Client: What is the target?

Consultant: It is a dUTP diphosphatase from a viral metagenome, a type of enzyme that hydrolyses dUTP. The site combines a helical stretch with neighbouring strands and loops.

Client: The target sequence is: MYTLQLLLTNDKLSTYYMVNSAERGNDNAGYDLYVPDDVEFAPGEKKLVSMQVKAVMHNGKEDVHYWMLPRSSISKTGLMLCNSVGVIDRTYRGELMAYLWNTKDVAVTVKKGDRLVQIVAPDMGHISRVEFVGSFNSTGRGEGGFGSSGR

The starting design, an 82-residue minibinder, is: GAKKELRKLAERAKKALKKLEKSGGDEEKILENLEEIGSALYQSLKIIQKYGYKEKGEREKAEEEFKEGAKVLKELLKEALQ

The two are predicted to dock like this:
Amino acid sequence: MYTLQLLLTNDKLSTYYMVNSAERGNDNAGYDLYVPDDVEFAPGEKKLVSMQVKAVMHNGKEDVHYWMLPRSSISKTGLMLCNSVGVIDRTYRGELMAYLWNTKDVAVTVKKGDRLVQIVAPDMGHISRVEFVGSFNSTGRGEGGFGSSGR
Amino acid sequence: GAKKELRKLAERAKKALKKLEKSGGDEEKILENLEEIGSALYQSLKIIQKYGYKEKGEREKAEEEFKEGAKVLKELLKEALQ
Repeated sequence: MYTLQLLLTNDKLSTYYMVNSAERGNDNAGYDLYVPDDVEFAPGEKKLVSMQVKAVMHNGKEDVHYWMLPRSSISKTGLMLCNSVGVIDRTYRGELMAYLWNTKDVAVTVKKGDRLVQIVAPDMGHISRVEFVGSFNSTGRGEGGFGSSGR
Repeated sequence: GAKKELRKLAERAKKALKKLEKSGGDEEKILENLEEIGSALYQSLKIIQKYGYKEKGEREKAEEEFKEGAKVLKELLKEALQ
């Protein structure tokens, strides 16, 4: 039983997340994230794209590490995550970043509102509550972002 | 307090909905009003989730009203993105 706390750093994404809140049931393991702006990838290009959202997952006892994983639909775009899967440390308080690679020899555009990645609990357990917050508690890891933990 | 803010946000959403219904086929105007509705719902949900309800059924009623608004927003967004 996981609670996912979300902080939207771009208020204009609220429309997509509010629609998701109305429909979300317990049939899926992941919580989808929405691409905040149109992004074009040149052939072979790699871009670090902010999802413009911050997240903390809690298991009822403590904050826990979690995953940011591709959705199955990403395969149709020709994009891949450079790091394959994202491990998000429980103390991370920065924006969730997708490091995306255009594997095609033509340009690929993703559109605002597209869903390419999802948040998944450590054991794929149900995220039973999603809360929208204005702030989190401080941690020792800060908002360092991608690769902040080193190895 | 929280109830006063929720009423202000509900009025903001209703106003945007009326503008949306009068937008005709103007896609930019439609999207602008959808974003306003979404923002109002988002801010409302943050208050609903944080507010220390004391009376039985108060939280559930607020959550139900939120869900109805979000359902309407879903249908409008679905049409706008076609």

How do they meet?

Consultant: The binder's second and third helices lie against the target's helical stretch, from about Asp11 to Glu23, and the second also reaches target strand residues Leu8, Phe132 and Val133. All structures and binding effects here are computed, and none is an experimental measurement.

Client: Take S39A+K71Q. Binder Ser39 in helix 2 forms a backbone hydrogen bond to target Ser14, and Lys71 in helix 3 grazes target Ala22. Is that bad news for binding?

Consultant: Yes, the prediction is worse, and no reliable pose emerges. Alanine keeps the backbone, so that hydrogen bond offers no obvious explanation. The starting design stays.

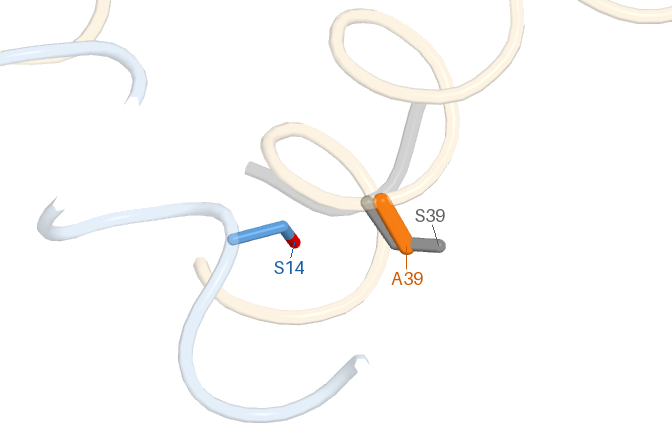
S39A near target Ser14, with old side chains gray, new ones orange and target residues blue in the close-ups. Throughout, dashed lines are the polar contacts of just the one model drawn; the text goes by what most predictions agree on, which may be fewer bonds.

Client: Next is K67N+K74Y+L77Y, in helix 3. Lys67 brushes target Ala22, Lys74 lies against Val19 and forms a salt bridge with Glu23, and Leu77 rests on Thr15 and Tyr16. Does this design hold on as well?

Consultant: Yes, and in the model even better, so all three carry forward. Tyr74 covers target Val19, Ala22 and Glu23, Tyr77 meets Val19, and Asn67 has no lasting contact. Broad rings may suit this partly nonpolar patch. The pose also shifts: binder Glu35 gains a hydrogen bond to target Tyr16, and Ser39 and Tyr42 reach Asp11, while Tyr42 and Leu45 leave Met18 and Lys46 leaves Phe132. No single change can take the credit.

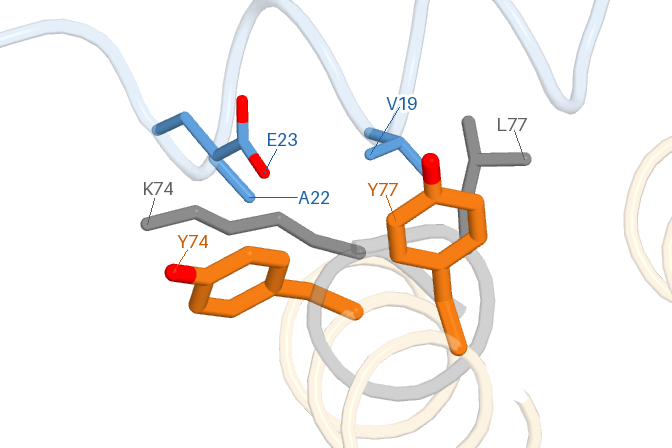
K74Y+L77Y beside target Val19, Ala22 and Glu23, with the old binder laid onto the new pose.

Client: Consider L34Q+Y42R, in helix 2. Leu34 makes a backbone hydrogen bond to target Thr15. Tyr42 hydrogen-bonds to the backbone of target Leu8 and Val133 and contacts them, along with Asp11, Ser14 and Phe132. Is binding tighter or looser than in the best design so far?

Consultant: Far looser, by prediction, with no dependable pose. Flexible, charged arginine probably cannot replace a ring seated among nonpolar residues, though Gln34 may contribute. Both are dropped.

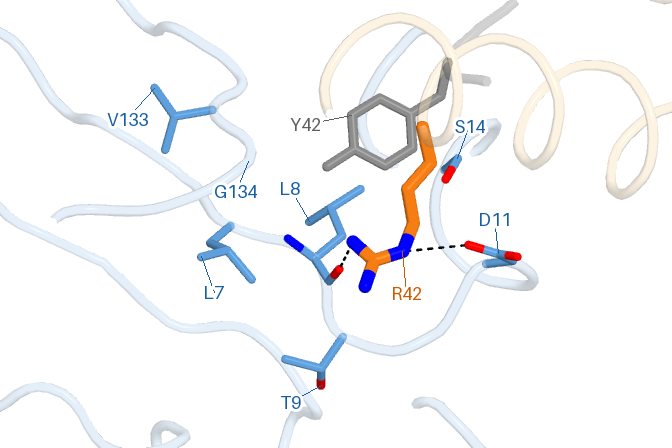
Y42R among target Leu8, Asp11, Ser14 and Val133.

Client: In E35M+L45M+Y74D, binder Glu35 starts out hydrogen-bonded to target Tyr16 and paired with Lys112. Leu45 rests on Phe132, and Tyr74 on Val19, Ala22 and Glu23. Is this bad news?

Consultant: Yes, the computed result is much worse, and the binder cannot be placed with confidence. Methionine cannot form Glu35's salt bridge, and aspartate would put a negative charge near target Glu23. Either could matter, and nothing is kept.

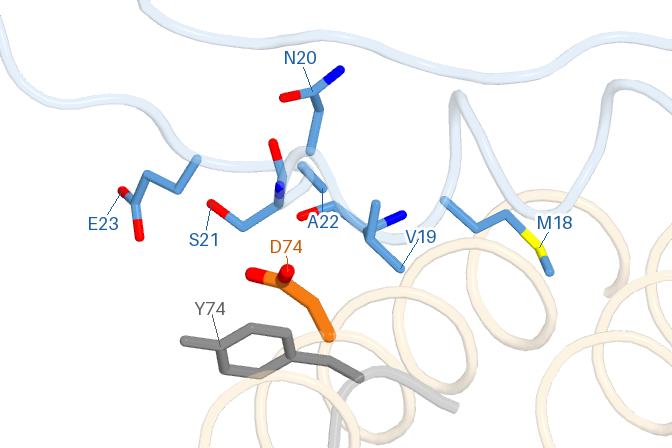
Y74D near target Val19, Ala22 and Glu23.

Client: With Q43E+L73F, Gln43 in helix 2 currently hydrogen-bonds to target Asp11, and Leu73 in helix 3 sits against Thr15. Does the binder hold on as before?

Consultant: No, it is predicted to hold far less well, with no trustworthy pose, so both are discarded. Glutamate may repel target Asp11, and phenylalanine may be too bulky beside Thr15.

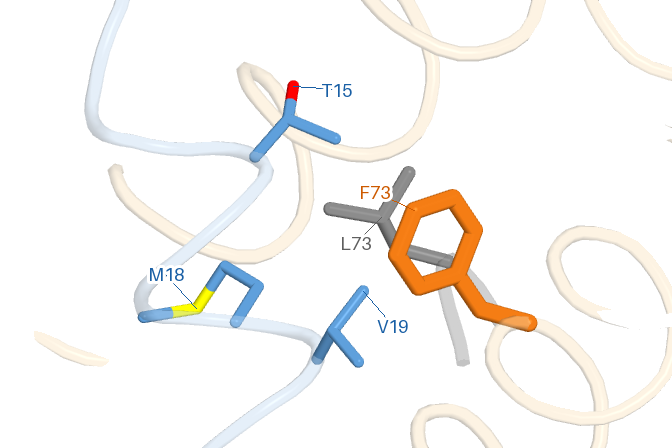
L73F beside target Thr15, Met18 and Val19.

Client: What about K14E+L31M? Neither Lys14 in the binder's first helix nor Leu31 in its second has a steady target contact. Tighter or looser?

Consultant: Tighter in the model, making this the best design so far. Met31 now reaches target Tyr16, plausibly because its long, flexible side chain settles well against an aromatic ring. Glu14 makes no steady contact, though an indirect contribution remains possible.

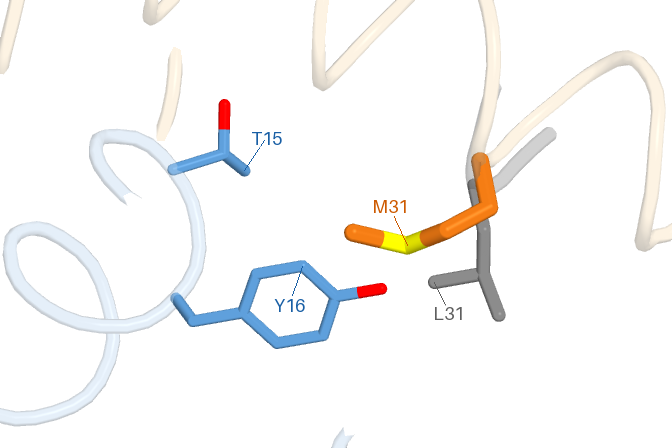
L31M near target Thr15 and Tyr16.

Client: M31A+E35A+E36Q lies in helix 2. Met31 touches target Tyr16, Glu35 engages Tyr16 and Lys112, and Glu36 forms a salt bridge with Lys12. Is it bad news?

Consultant: Yes, predicted binding is far worse, and no convincing pose remains. The changes remove the acidic partners of the target's lysines and shorten the side chains around Tyr16. That patch probably matters, though the losses cannot be separated. None is retained.

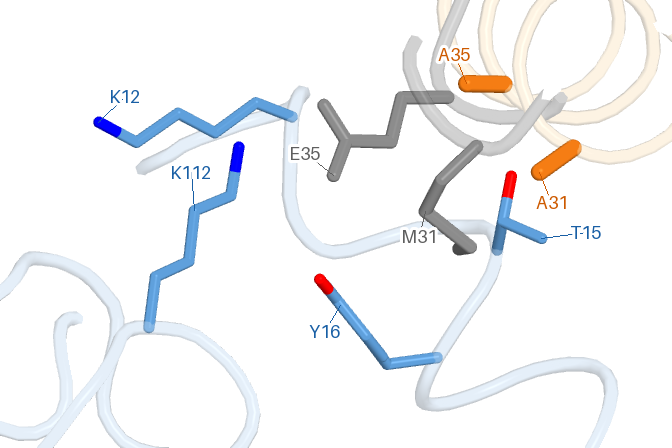
E35A+M31A near target Lys12, Tyr16 and Lys112.

Client: For E11R+E63V+A70Q, binder Glu11 in helix 1 and Glu63 in helix 3 lack steady contacts, while Ala70 just brushes target Met18. Does it hold on as well?

Consultant: Yes, about as well in the prediction, and the changes are not adopted. Val63 meets target Glu131 and Val133, Gln70 hydrogen-bonds to the Ser14 backbone, and Arg11 stays uninvolved. Binder Glu35 and Ser39 gain contacts too, but Leu41 loses target Met18, and Tyr42 and Leu45 lose Phe132. Gains and losses may cancel.

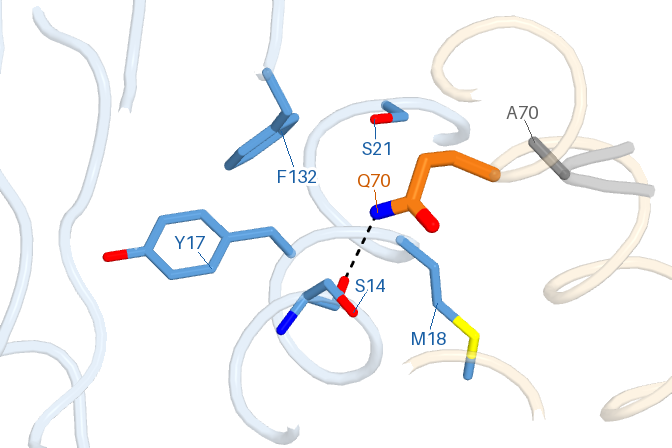
A70Q near target Ser14, Met18 and Ser21.

Client: Then L34M+Y42G+Y74F. Binder Leu34 has its backbone bond to target Thr15, Tyr42 bridges Leu8 and Val133, and Tyr74 covers Val19, Ala22 and Glu23. Tighter or looser?

Consultant: Much looser, the model says, without a reliable pose, so these are set aside. Glycine removes the whole Tyr42 side chain and tends to destabilize helices. It is the likeliest cause, but the milder companion changes are not cleared.

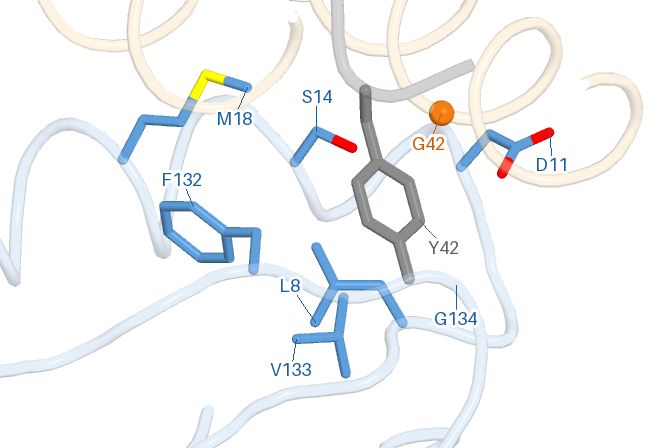
Y42G near target Leu8, Asp11, Phe132 and Val133.

Client: In L34S+G38I+F66A, Leu34 again has that bond to target Thr15. Gly38 in helix 2 skims Ser14, Thr15 and Met18, and Phe66 in helix 3 rests on Met18. Bad news?

Consultant: Yes, it is computed to be far worse, with the placement uncertain. Branched isoleucine may crowd the spot where glycine lets the helices approach, while alanine would strip cover from target Met18. The best design so far stands.

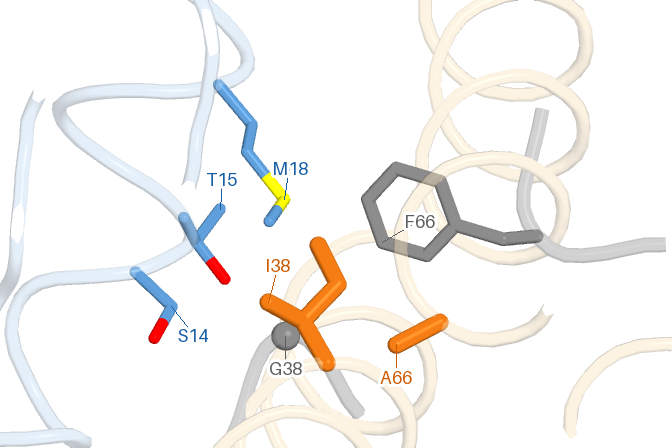
G38I+F66A around target Ser14, Thr15 and Met18.

Client: Take S39A+Y53K. Binder Ser39 now lies against target Asp11, and Tyr53, in a loop, has no regular contact. Does this design hold on as well?

Consultant: Yes, predicted binding is about the same, and neither change is taken up. Ala39 touches target Asp11 and Lys12, while Lys53 makes no steady contact. The serine hydroxyl seems dispensable in this combination.

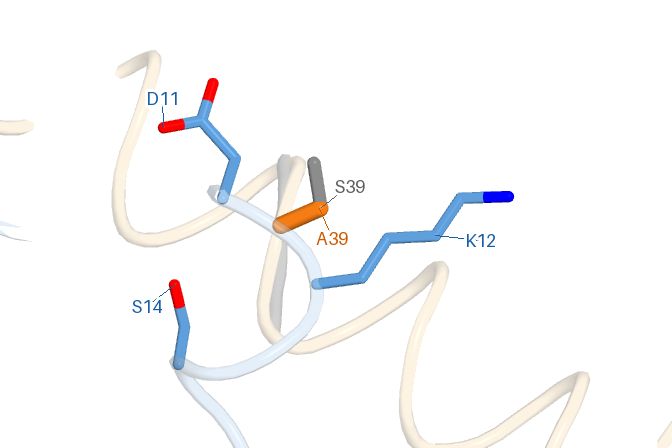
S39A beside target Asp11, Lys12 and Ser14.

Client: G25K+I30A alters a loop glycine and an isoleucine in helix 2, neither in steady contact with the target. Tighter or looser?

Consultant: Tighter, as modelled, and both carry forward. Neither new residue has a steady target contact, so the contacts do not explain the gain. An effect on the binder's own fold is possible.

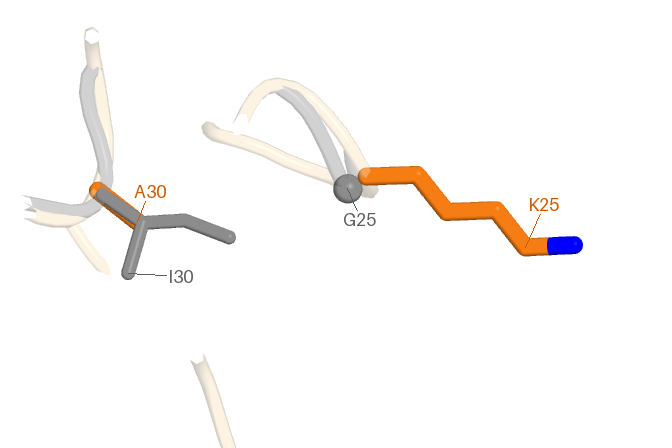
G25K+I30A, with no target residue close enough to draw.

Client: In Q49L+A70Q+V72A, Gln49 in helix 2 hydrogen-bonds to the backbone of target Phe132 and Gly134. Ala70 grazes Met18, and Val72 in helix 3 has no lasting contact. Is that bad news?

Consultant: Yes, the prediction worsens, so all are dropped. Leu49 only skims target Val133, Gly134 and Gly144, Gln70 lies against Met18, and Ala72 stays uninvolved. The pose shifts toward contacts with target Lys12 and Ser14, while binder Leu41 and Phe66 lose Met18 and Tyr42 loses its packing against Val133. Leucine's side chain cannot make glutamine's hydrogen bonds, which may loosen this end.

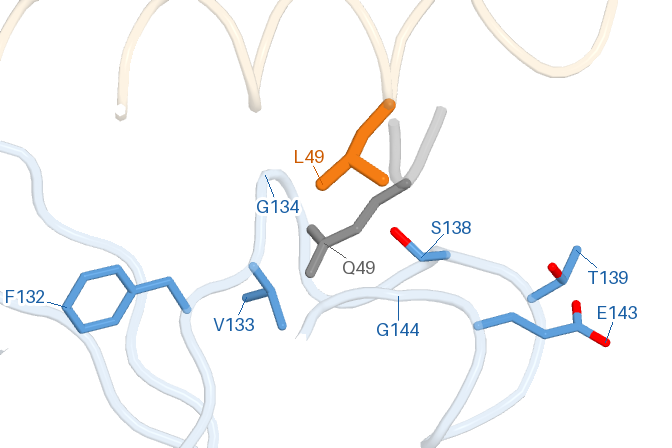
Q49L near target Phe132, Val133 and Gly134.

Client: S39A+E63V combines changes seen earlier. Binder Ser39 touches target Asp11, and Glu63 has no steady partner. Does it hold on as well?

Consultant: No, it is expected to hold less well, and is not kept. Ala39 still touches target Asp11, and Val63 finds no steady partner this time. The contacts leave the decline unexplained. Each change has appeared in a neutral design, so context seems to matter.

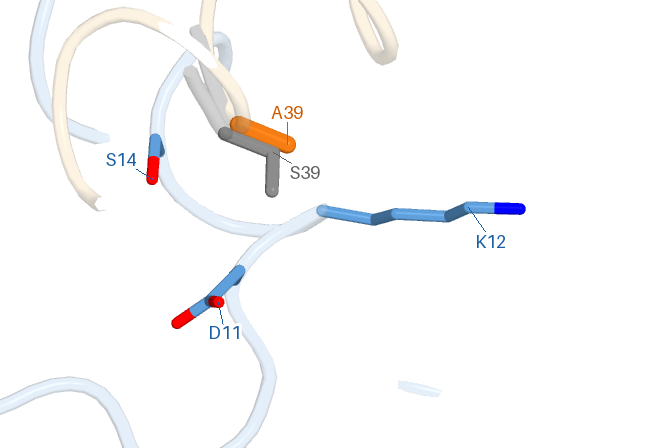
S39A near target Asp11, Lys12 and Ser14.

Client: For Y42F+Q43R, binder Tyr42 hydrogen-bonds to the backbone of target Leu8 and Val133 and contacts Asp11 and Phe132. Gln43 hydrogen-bonds to Asp11. Tighter or looser?

Consultant: Far looser in the prediction, with no credible pose, so neither stays. Phenylalanine keeps the ring but lacks the hydroxyl for those backbone bonds. Arginine could in principle pair with target Asp11, but may fit poorly here.

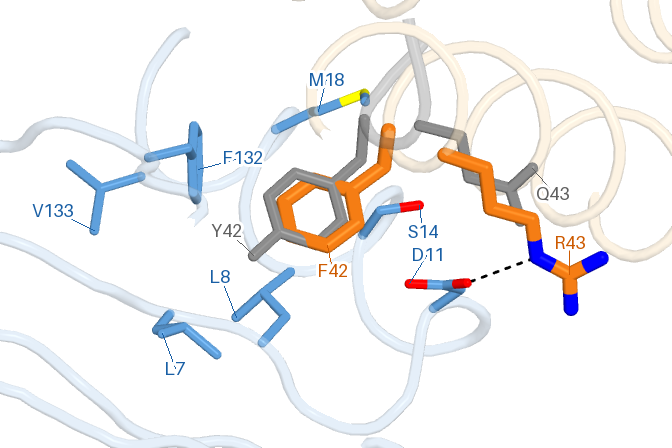
Y42F+Q43R near target Leu8, Asp11 and Val133.

Client: Y42F+L73I starts from those same Tyr42 contacts, with binder Leu73 against target Thr15 and Met18. Is this bad news?

Consultant: Yes, modelled binding is again far worse, the pose is unresolved, and both are rejected. Two designs with Y42F now suggest that the hydroxyl matters. Neither isolates it, and isoleucine's branching near the backbone could also disturb the fit.

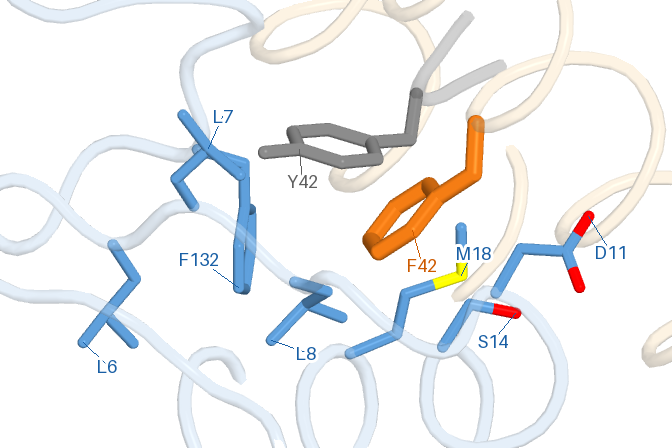
Y42F among target Leu8, Asp11, Ser14 and Phe132.

Client: In L45V+K46L+L73F, binder Leu45 rests on target Phe132, Lys46 forms a salt bridge with Asp11 and touches Gly134, and Leu73 meets Thr15 and Met18. Does it hold on as well?

Consultant: No, far less well by prediction, and no firm pose is found. Valine may fall short of target Phe132, leucine cannot form the salt bridge, and phenylalanine may crowd Thr15. None carries forward.

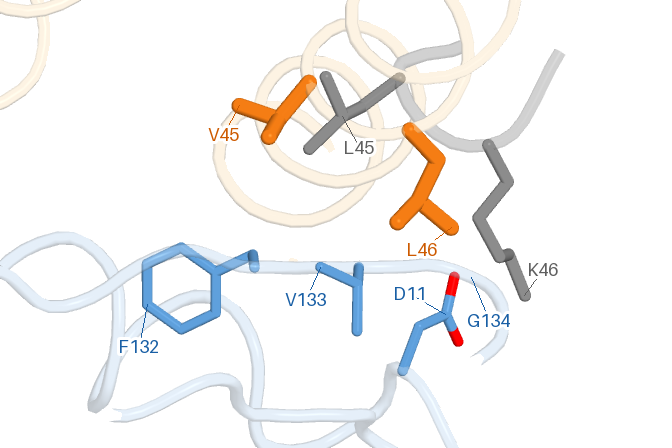
K46L+L45V near target Asp11, Phe132 and Gly134.

Client: And M31K+L73Y? Binder Met31 lies against target Thr15 and Tyr16, and Leu73 against Thr15 and Met18. Tighter or looser?

Consultant: Much looser, as computed, with no dependable placement, so both are dropped. Lysine brings charge to a packing contact, and tyrosine adds bulk. Every design replacing Leu73 fares far worse, suggesting a shape-sensitive spot, though each carries other changes.

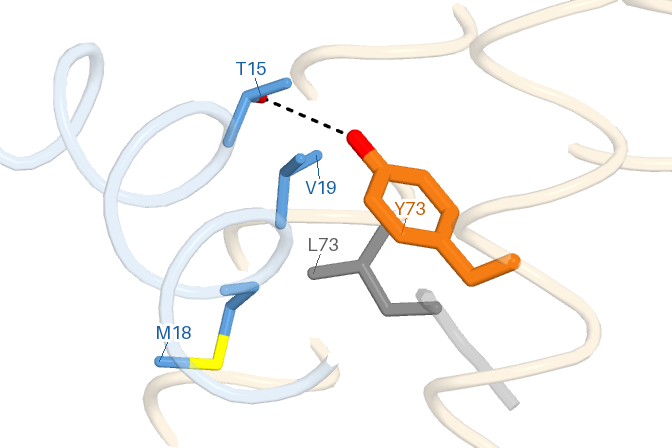
L73Y beside target Thr15, Met18 and Val19.

Client: Which design is best overall?

Consultant: The one carrying K14E+G25K+I30A+L31M+K67N+K74Y+L77Y. It is predicted to bind far better than the start, with a confidently modelled interface.

Its sequence is: GAKKELRKLAERAEKALKKLEKSGKDEEKAMENLEEIGSALYQSLKIIQKYGYKEKGEREKAEEEFNEGAKVLYELYKEALQ

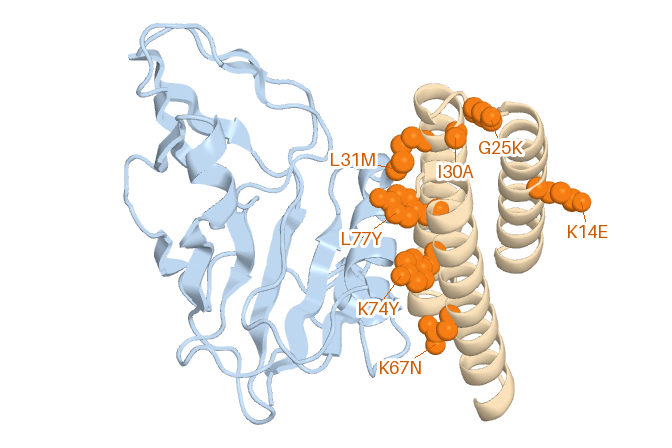
The whole final complex, with the target pale blue, the binder pale orange and side chains that differ from the start as orange spheres.

Client: So what does this target want from a binder?

Consultant: The predictions favor a tyrosine at binder position 42, with its ring against target Leu8, Phe132 and Val133 and its hydroxyl available to their stretch of backbone, specifically at Leu8 and Val133. Nearby, they favor Leu45 on target Phe132 and the amide of Gln49 bonding to the backbone of Phe132 and Gly134.

Along the target's helical stretch, they favor nonpolar and aromatic cover: binder Met31 on Thr15 and Tyr16, Leu41 and Phe66 on Met18, Leu73 on Thr15 and Met18, and Tyr74 and Tyr77 around Val19. Polar partners complete the fit, with binder Glu35 meeting target Tyr16 and Lys112, Glu36 meeting Lys12, and Gln43 and Lys46 meeting Asp11.

They disfavor replacing binder Tyr42 or Leu73, adding bulk at Gly38, removing those salt bridges, and placing acids beside target Asp11 or Glu23. Since the changes all come in groups, each single-position preference remains an inference.